A lone tyrosine was the only aromatic residue at the binding site on the target, adenylyl-sulfate kinase from Alphaproteobacteria. Around it, helices and loops presented a mixture of acidic, basic and small or aliphatic side chains. The binder was a helical miniprotein of 82 residues.

Target sequence: MSLTGLPGVGKSTIAKRVAKDTGALWLWIDQIEVAMKASHMVTDDLADAGYAAAQAVARGALRQGFDVIADCVNPIMLTRAAWRALADDTGARFITVELKCSDQDAHRRRIETRQIDLPGWVGPDWQAVQDRTYEPMLDADVRLDTGLTSVEAAVERLSRALEAAKQET

Starting binder sequence: SEEERILREFRFFFRVAERYLARSSLPRIERDVAEIRESFERLLAENESRLSPEIVARLRRRFEEIVARQRREARERARRAQ

Predicted complex (target, then binder):
Amino acid sequence: MSLTGLPGVGKSTIAKRVAKDTGALWLWIDQIEVAMKASHMVTDDLADAGYAAAQAVARGALRQGFDVIADCVNPIMLTRAAWRALADDTGARFITVELKCSDQDAHRRRIETRQIDLPGWVGPDWQAVQDRTYEPMLDADVRLDTGLTSVEAAVERLSRALEAAKQET
Amino acid sequence: SEEERILREFRFFFRVAERYLARSSLPRIERDVAEIRESFERLLAENESRLSPEIVARLRRRFEEIVARQRREARERARRAQ
């Protein structure tokens, strides 16, 4: 399962719950990048390093037969295509999910007030989220709006989609 | 600055493009390059008004250098696989 969406739309909250309910491996790119920035390679620009590391771990996990939830922004078609190619290479089922939040006030509040259980993590401010390049993913298998749908409803829908994909193989 | 943010987005794009093309087979690489070029042009069009012409030209040259190198690498891989 490959998640796509801007920061603060609820990706990590939903991914954590779906992973717990289904046993899938939650690959949280922010967690990987925080660890890299806390390492001896101190830098303010990781570029693609978090994606590269997450994709390497995902390849190993998929080859062992684990389900994976890739939790990242996926702002452009090219990163999304890279996750698809990884699934194809490993023979894994591929489910794409775009999350958005149409309630701009709620989205802004989430960005400005959110606390993540990830020591050393520094998130974007609201202006950075609004300025970020992001291509809408109109062709996603599942599209969810957390301004209209509860976390509980979103978790249930994504858990069912993941279980349904298992039964189709 | 805004320009620095935009340049970081292009650095991210270029690194992702390089890794993607490094796995492209020789039969597929021209299709993959065409799709990546389209994505590059969209990213550039979105940001071009906030960049100097000199920076835009530099970004285009860097893109073409990446493509040219990855085409050569794909041909090398195909020769070694024979």

All structures and outcomes described here were computed, and none was measured. Each design was made by editing the baseline, meaning the best binder up to that point, and was compared with it. In the starting model, the binder's first helix made most of the contacts and its second helix supplied the rest.

## Design 1: Arg23Tyr

The binder bearing Arg23Tyr was predicted to hold the target less well than the baseline. Arg23, on the first helix, had formed a salt bridge with target Asp89 while lying close to the like charge of target Arg59. Tyrosine found no stable contact, and the hydrogen bond from binder Arg19 to target Gln55 also disappeared. Losing these polar interactions apparently outweighed any relief from repulsion, and the edit was dropped.

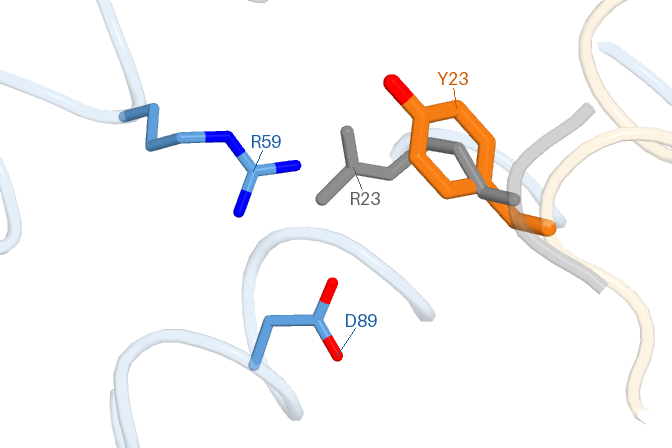
Arg23Tyr near target Arg59 and Asp89, with the old side chain in gray, the new one in orange and target residues in blue. Throughout, dashed lines are the polar contacts of just the one model drawn; a bond that most other predictions lack is treated as absent in the text.

## Design 2: Leu43Ile

When Leu43Ile was applied, the modelled association with the target strengthened. Leu43, on the second helix, had rested against Thr133 in a target loop. Isoleucine kept that contact and also reached target Ile76. Elsewhere, binder Phe12 gained contact with Ile76 and binder Asn47 formed a hydrogen bond to Thr133, although binder Phe13 left target Leu78 and binder Glu2 approached the like charge of target Asp131.

Isoleucine is the same size as leucine but branches at the β-carbon, nearer the backbone, a shape that may have fitted these loops better. This design became the baseline.

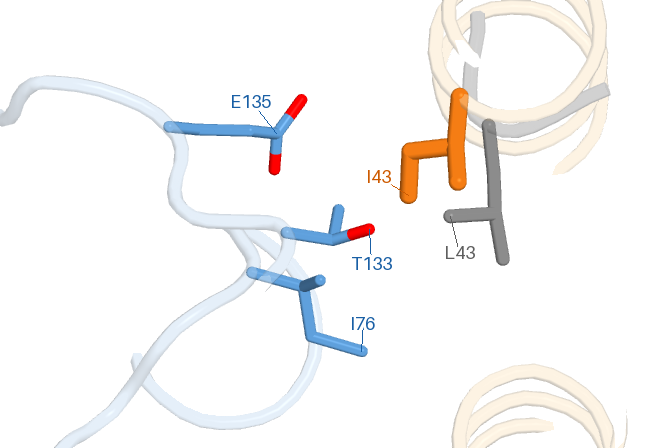
Leu43Ile beside target Ile76, Thr133 and Glu135.

## Design 3: Ile43Phe

Predicted binding by the Ile43Phe variant trailed that of the baseline. The phenylalanine still lay against target Thr133 but lacked the contact that isoleucine had made with target Ile76. A larger hydrophobic side chain thus brought no benefit, perhaps because a flat, rigid ring could not settle where a compact branched group did. Ile43 was retained.

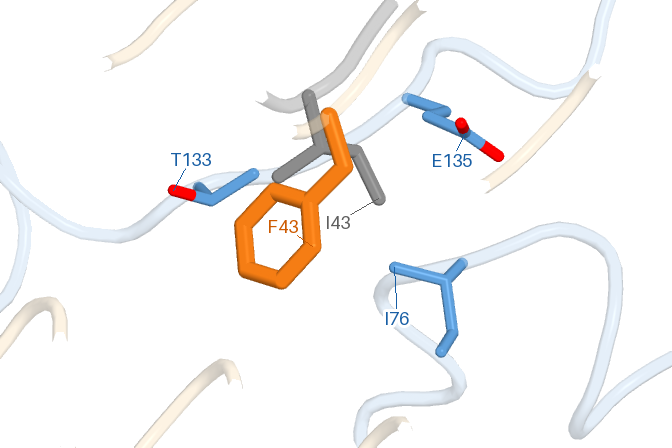
Ile43Phe beside target Ile76, Thr133 and Glu135.

## Design 4: Val16Asn and Ile36Ala

Val16Asn with Ile36Ala gave a probable improvement in computed binding. On the first helix, Val16 had touched target Leu78 and Thr79, whereas asparagine touched only Leu78. On the second helix, Ile36 had also leaned on Leu78, which alanine hardly reached. Binder Phe13 regained Leu78 and binder Ser39 formed a hydrogen bond to target Glu135, while binder Tyr20 lost target Ala82.

Both edited positions gave up contact, so their own interactions did not explain the gain. Less bulk around Leu78 may have let neighboring side chains settle more favorably. Neither edit was tested alone, so neither could be given the credit, and both entered the baseline.

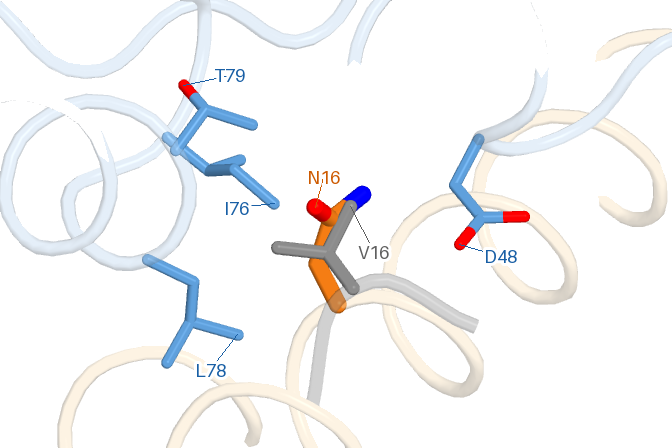
Val16Asn with target Asp48, Ile76, Leu78 and Thr79.

## Design 5: Phe13Ser

The binder carrying Phe13Ser was expected to bind about as well as the baseline. The ring of Phe13, on the first helix, had covered target Ile76 and Leu78, while the small, polar serine only grazed Ile76. Binder Asn16 shifted from target Leu78 to Thr79, and binder Ser39 lost its hydrogen bond to target Glu135.

New contacts from binder Arg11 to target Ala47 and from binder Tyr20 to target Ala82 may have compensated, as may the departure of binder Glu2 from target Asp131. With no clear gain, Phe13 stayed.

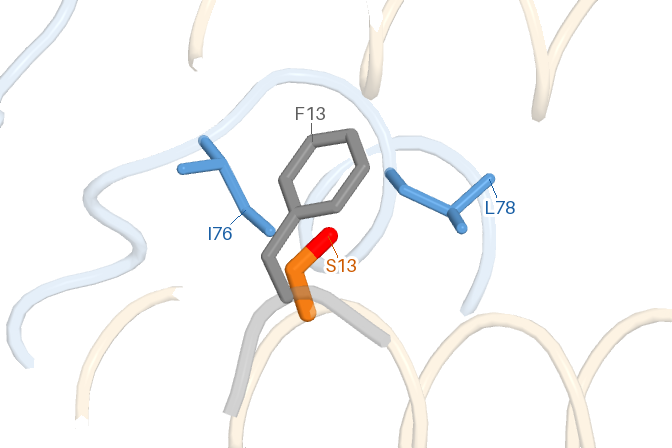
Phe13Ser facing target Ile76 and Leu78.

## Design 6: Phe12Val

With Phe12Val, predicted binding weakened severely. Phe12, on the first helix, had been nestled among target Ala47, Asp48, Tyr51, Pro75, Ile76 and Thr79, in a largely nonpolar pocket that included the site's tyrosine. The valine variant could not be placed reliably on the target, so its contacts could not be described. Valine was presumably too short to fill the space occupied by the ring, and the edit was discarded.

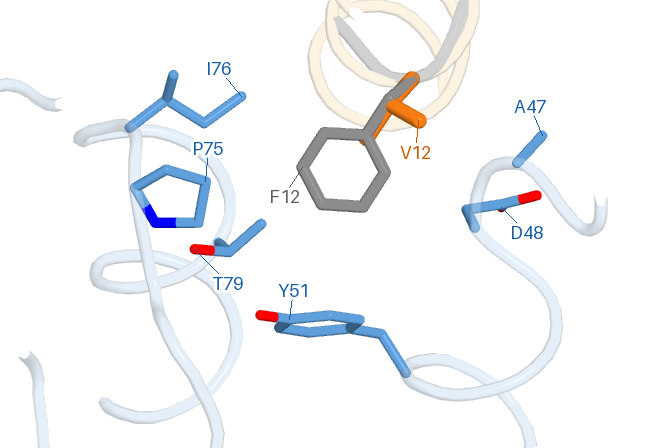
Phe12Val, laid onto the baseline's pose, among target Ala47, Asp48, Tyr51, Pro75, Ile76 and Thr79.

## Design 7: Arg8Lys

Computed binding by the Arg8Lys variant resembled that of the baseline. Arg8, early in the first helix, had lain along Asp45 in an acidic target loop, and lysine did the same. Binder Arg11 additionally touched target Ala47. Both arginine and lysine offer a long, flexible chain with a positive tip, which was consistent with the neutral outcome. The baseline was unchanged.

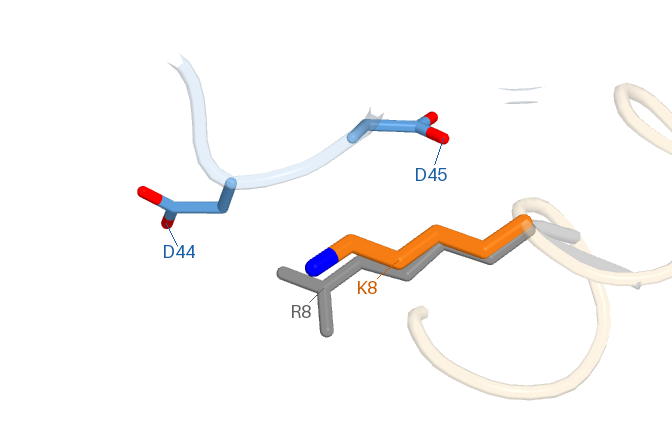
Arg8Lys next to target Asp44 and Asp45.

## Design 8: Arg8Ala

Arg8Ala likewise amounted to little or no change in predicted binding. Alanine scarcely reached target Asp45, against which the arginine had rested, and binder Asn16 picked up target Thr79. Because both length and charge could be removed without evident cost, position 8 appeared to contribute little, despite the acidic residues nearby. The edit was not adopted.

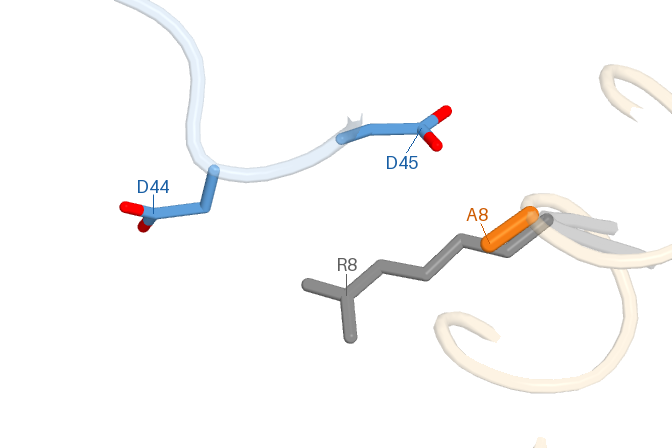
Arg8Ala next to target Asp44 and Asp45.

## Design 9: Phe12Pro

The binder bearing Phe12Pro was predicted to bind far more poorly than the baseline. As with valine, the model gave no trustworthy placement to compare with that of Phe12 in the pocket by target Tyr51. Proline lacks the reach of the aromatic ring and also lacks the backbone amide hydrogen needed for regular helical bonding. It may therefore have both emptied the pocket and distorted the first helix. Phe12 was kept.

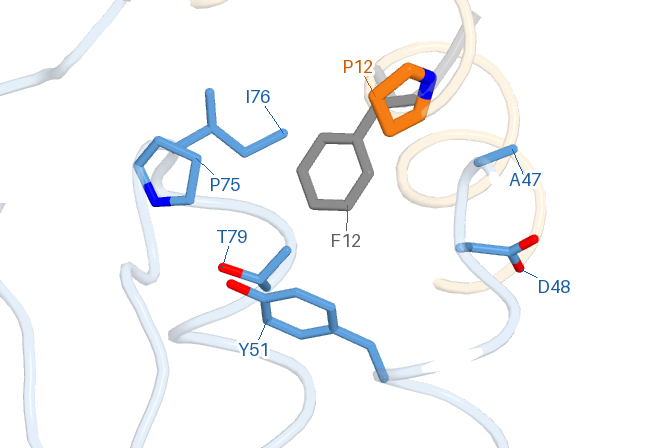
Phe12Pro, laid onto the baseline's pose, among target Ala47, Asp48, Tyr51, Pro75, Ile76 and Thr79.

## Design 10: Phe13Val

When Phe13Val was introduced, the modelled interaction weakened. Valine only brushed target Ile76 and Leu78, both of which the phenylalanine had covered. Binder Asn16 again moved from Leu78 to target Thr79, and the hydrogen bond from binder Ser39 to target Glu135 was lost.

Reduced size alone could not account for this result, since the still smaller serine had been tolerated. The compensating changes seen with serine were mostly absent, but the contacts did not establish why the two differed. The edit was rejected.

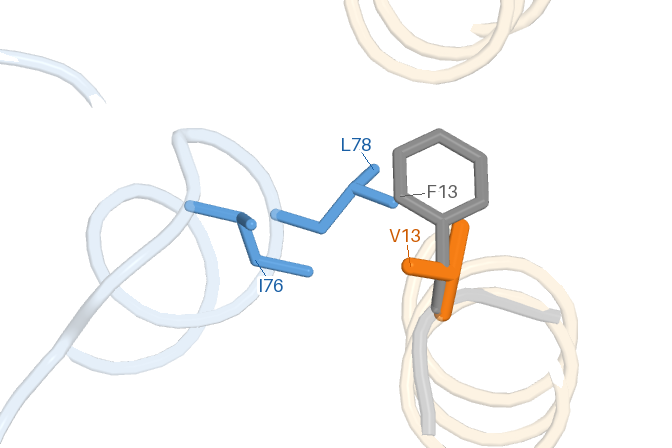
Phe13Val facing target Ile76 and Leu78.

## Design 11: Ile43Leu

Predicted binding by the Ile43Leu variant, which restored the starting residue, fell short of the baseline. In this background both isoleucine and leucine touched only target Thr133. Binder Arg11 gained target Ala47, and binder Asn16 exchanged target Leu78 for Thr79. These contacts offered no clear explanation, but the outcome agreed with Design 2 in favoring isoleucine over leucine. Ile43 remained.

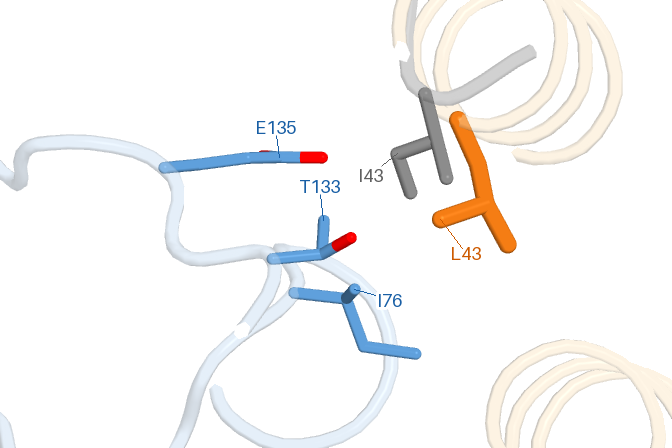
Ile43Leu beside target Ile76, Thr133 and Glu135.

## Design 12: Ile43Val

Ile43Val proved roughly neutral for computed binding. Valine preserved the contact that isoleucine made with target Thr133, and binder Asn16 gained target Thr79. Valine and isoleucine both branch at the β-carbon, whereas the less favorable leucine and phenylalanine do not. The series therefore suggested that shape near the backbone mattered more here than size. The baseline kept its isoleucine.

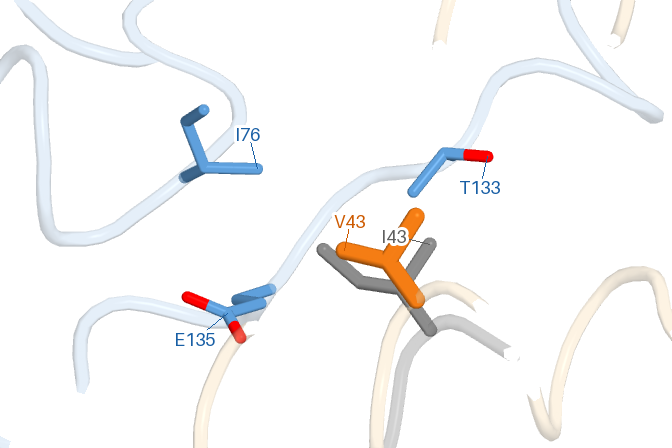
Ile43Val beside target Ile76, Thr133 and Glu135.

## Design 13: Glu35Ile

The binder carrying Glu35Ile was expected to grip the target better than the baseline. Glu35, on the second helix, had made only glancing contact with target Met77, whereas isoleucine packed against it. An aliphatic group is a natural partner for the nonpolar side chain of methionine and, unlike a carboxylate, costs little to remove from water. This match plausibly underlay the gain.

Binder Arg11 also gained target Ala47, binder Tyr20 regained target Ala82, and binder Glu2 moved away from target Asp131. Binder Asn16 traded target Leu78 for Thr79, and binder Ser39 lost its hydrogen bond to target Glu135. This design became the baseline.

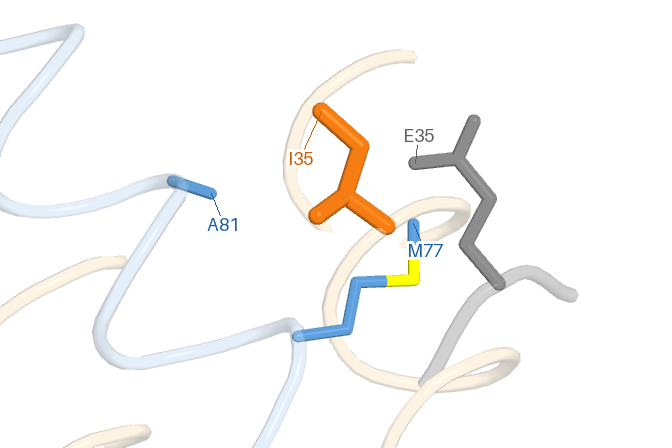
Glu35Ile beside target Met77 and Ala81.

## Design 14: Phe12Leu

With Phe12Leu, the predicted hold on the target loosened. Leucine kept the ring's contacts with target Ala47 and Asp48 but did not reach Tyr51, Pro75, Ile76 or Thr79. Binder Arg8 also lost target Asp45, and binder Glu9 lost its packing on target Thr133 and its hydrogen bond to that residue's backbone.

The setback was smaller than those seen with valine and proline in an earlier background. Hydrophobic character alone seemed insufficient for a pocket that the broad aromatic ring filled more completely, and Phe12 was retained.

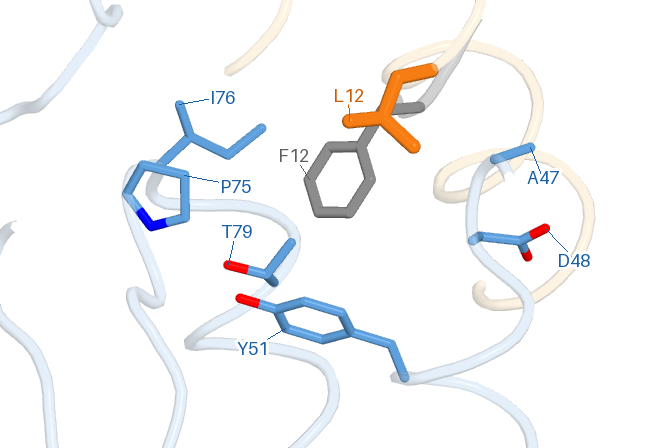
Phe12Leu among target Ala47, Asp48, Tyr51, Pro75, Ile76 and Thr79.

## Design 15: Tyr20Glu and Arg23Tyr

Modelled binding by the variant combining Tyr20Glu and Arg23Tyr lagged far behind that of the baseline. Tyr20, on the first helix, had spread over target Leu78, Ala81 and Ala82, while glutamate touched only Ala82. Arg23 had rested against target Arg59, despite the like charges of Arg59 and Arg63, and tyrosine again found no lasting partner. Binder Asn16 lost target Thr79, and binder Arg15 gained target Ala47.

Replacing a ring with a carboxylate on a nonpolar patch was probably costly. However, Arg23Tyr had been unfavorable alone and Tyr20Glu was never isolated, so the loss could not be apportioned. Neither edit was kept.

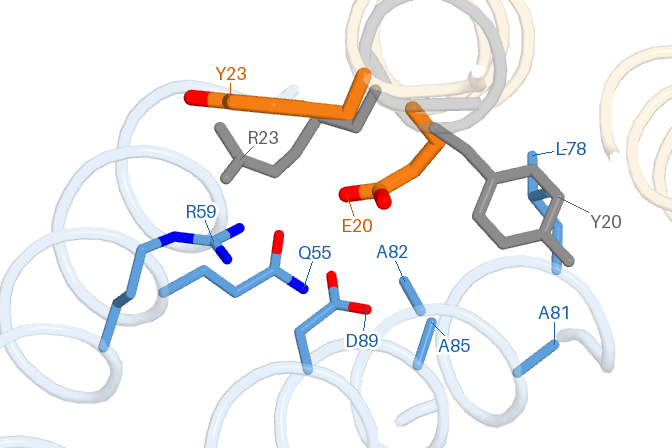
Tyr20Glu and Arg23Tyr with target Gln55, Arg59, Leu78, Ala81, Ala82, Ala85 and Asp89.

## The resulting binder

The best binder overall was Design 13, which carried Val16Asn, Glu35Ile, Ile36Ala and Leu43Ile. It was predicted to bind far better than the starting sequence, and its interface was modelled with confidence.

Final binder sequence: SEEERILREFRFFFRNAERYLARSSLPRIERDVAIARESFERILAENESRLSPEIVARLRRRFEEIVARQRREARERARRAQ

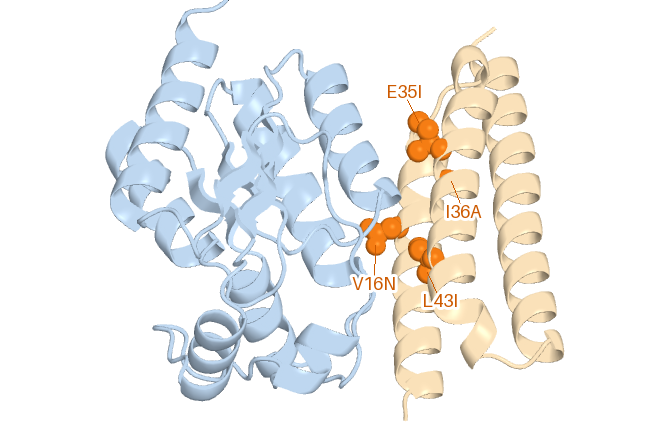
The whole final complex, with the target in pale blue, the binder in pale orange and the side chains that differ from the start as orange spheres.

## What the predictions favored

Above all, the predictions favored phenylalanine at binder position 12, filling the target pocket lined by Tyr51, Pro75, Ile76 and Thr79. They also favored isoleucine at position 35 against target Met77, and a β-branched residue, isoleucine or valine, at position 43 near target Ile76 and Thr133. Asn16 and Ala36 were favored as a pair near target Leu78. Tyr20 over the target's Leu78, Ala81 and Ala82 appeared worth keeping, although it was changed only alongside another edit.

Polar contacts surrounded this nonpolar core. Binder Arg11 paired with target Asp45, Arg15 and Arg19 with target Asp48, Arg28 with target Asp89, and Arg42 with target Glu135, while binder Glu9 and Asn47 hydrogen-bonded to target Thr133. These positions were not edited, so their importance was inferred from the model alone. Position 8 tolerated lysine or alanine, and position 13 tolerated serine.

The changes to avoid, by these predictions, were a smaller aliphatic residue or proline at binder position 12, valine at 13, leucine or phenylalanine at 43, and tyrosine in place of Arg23, especially together with glutamate at 20.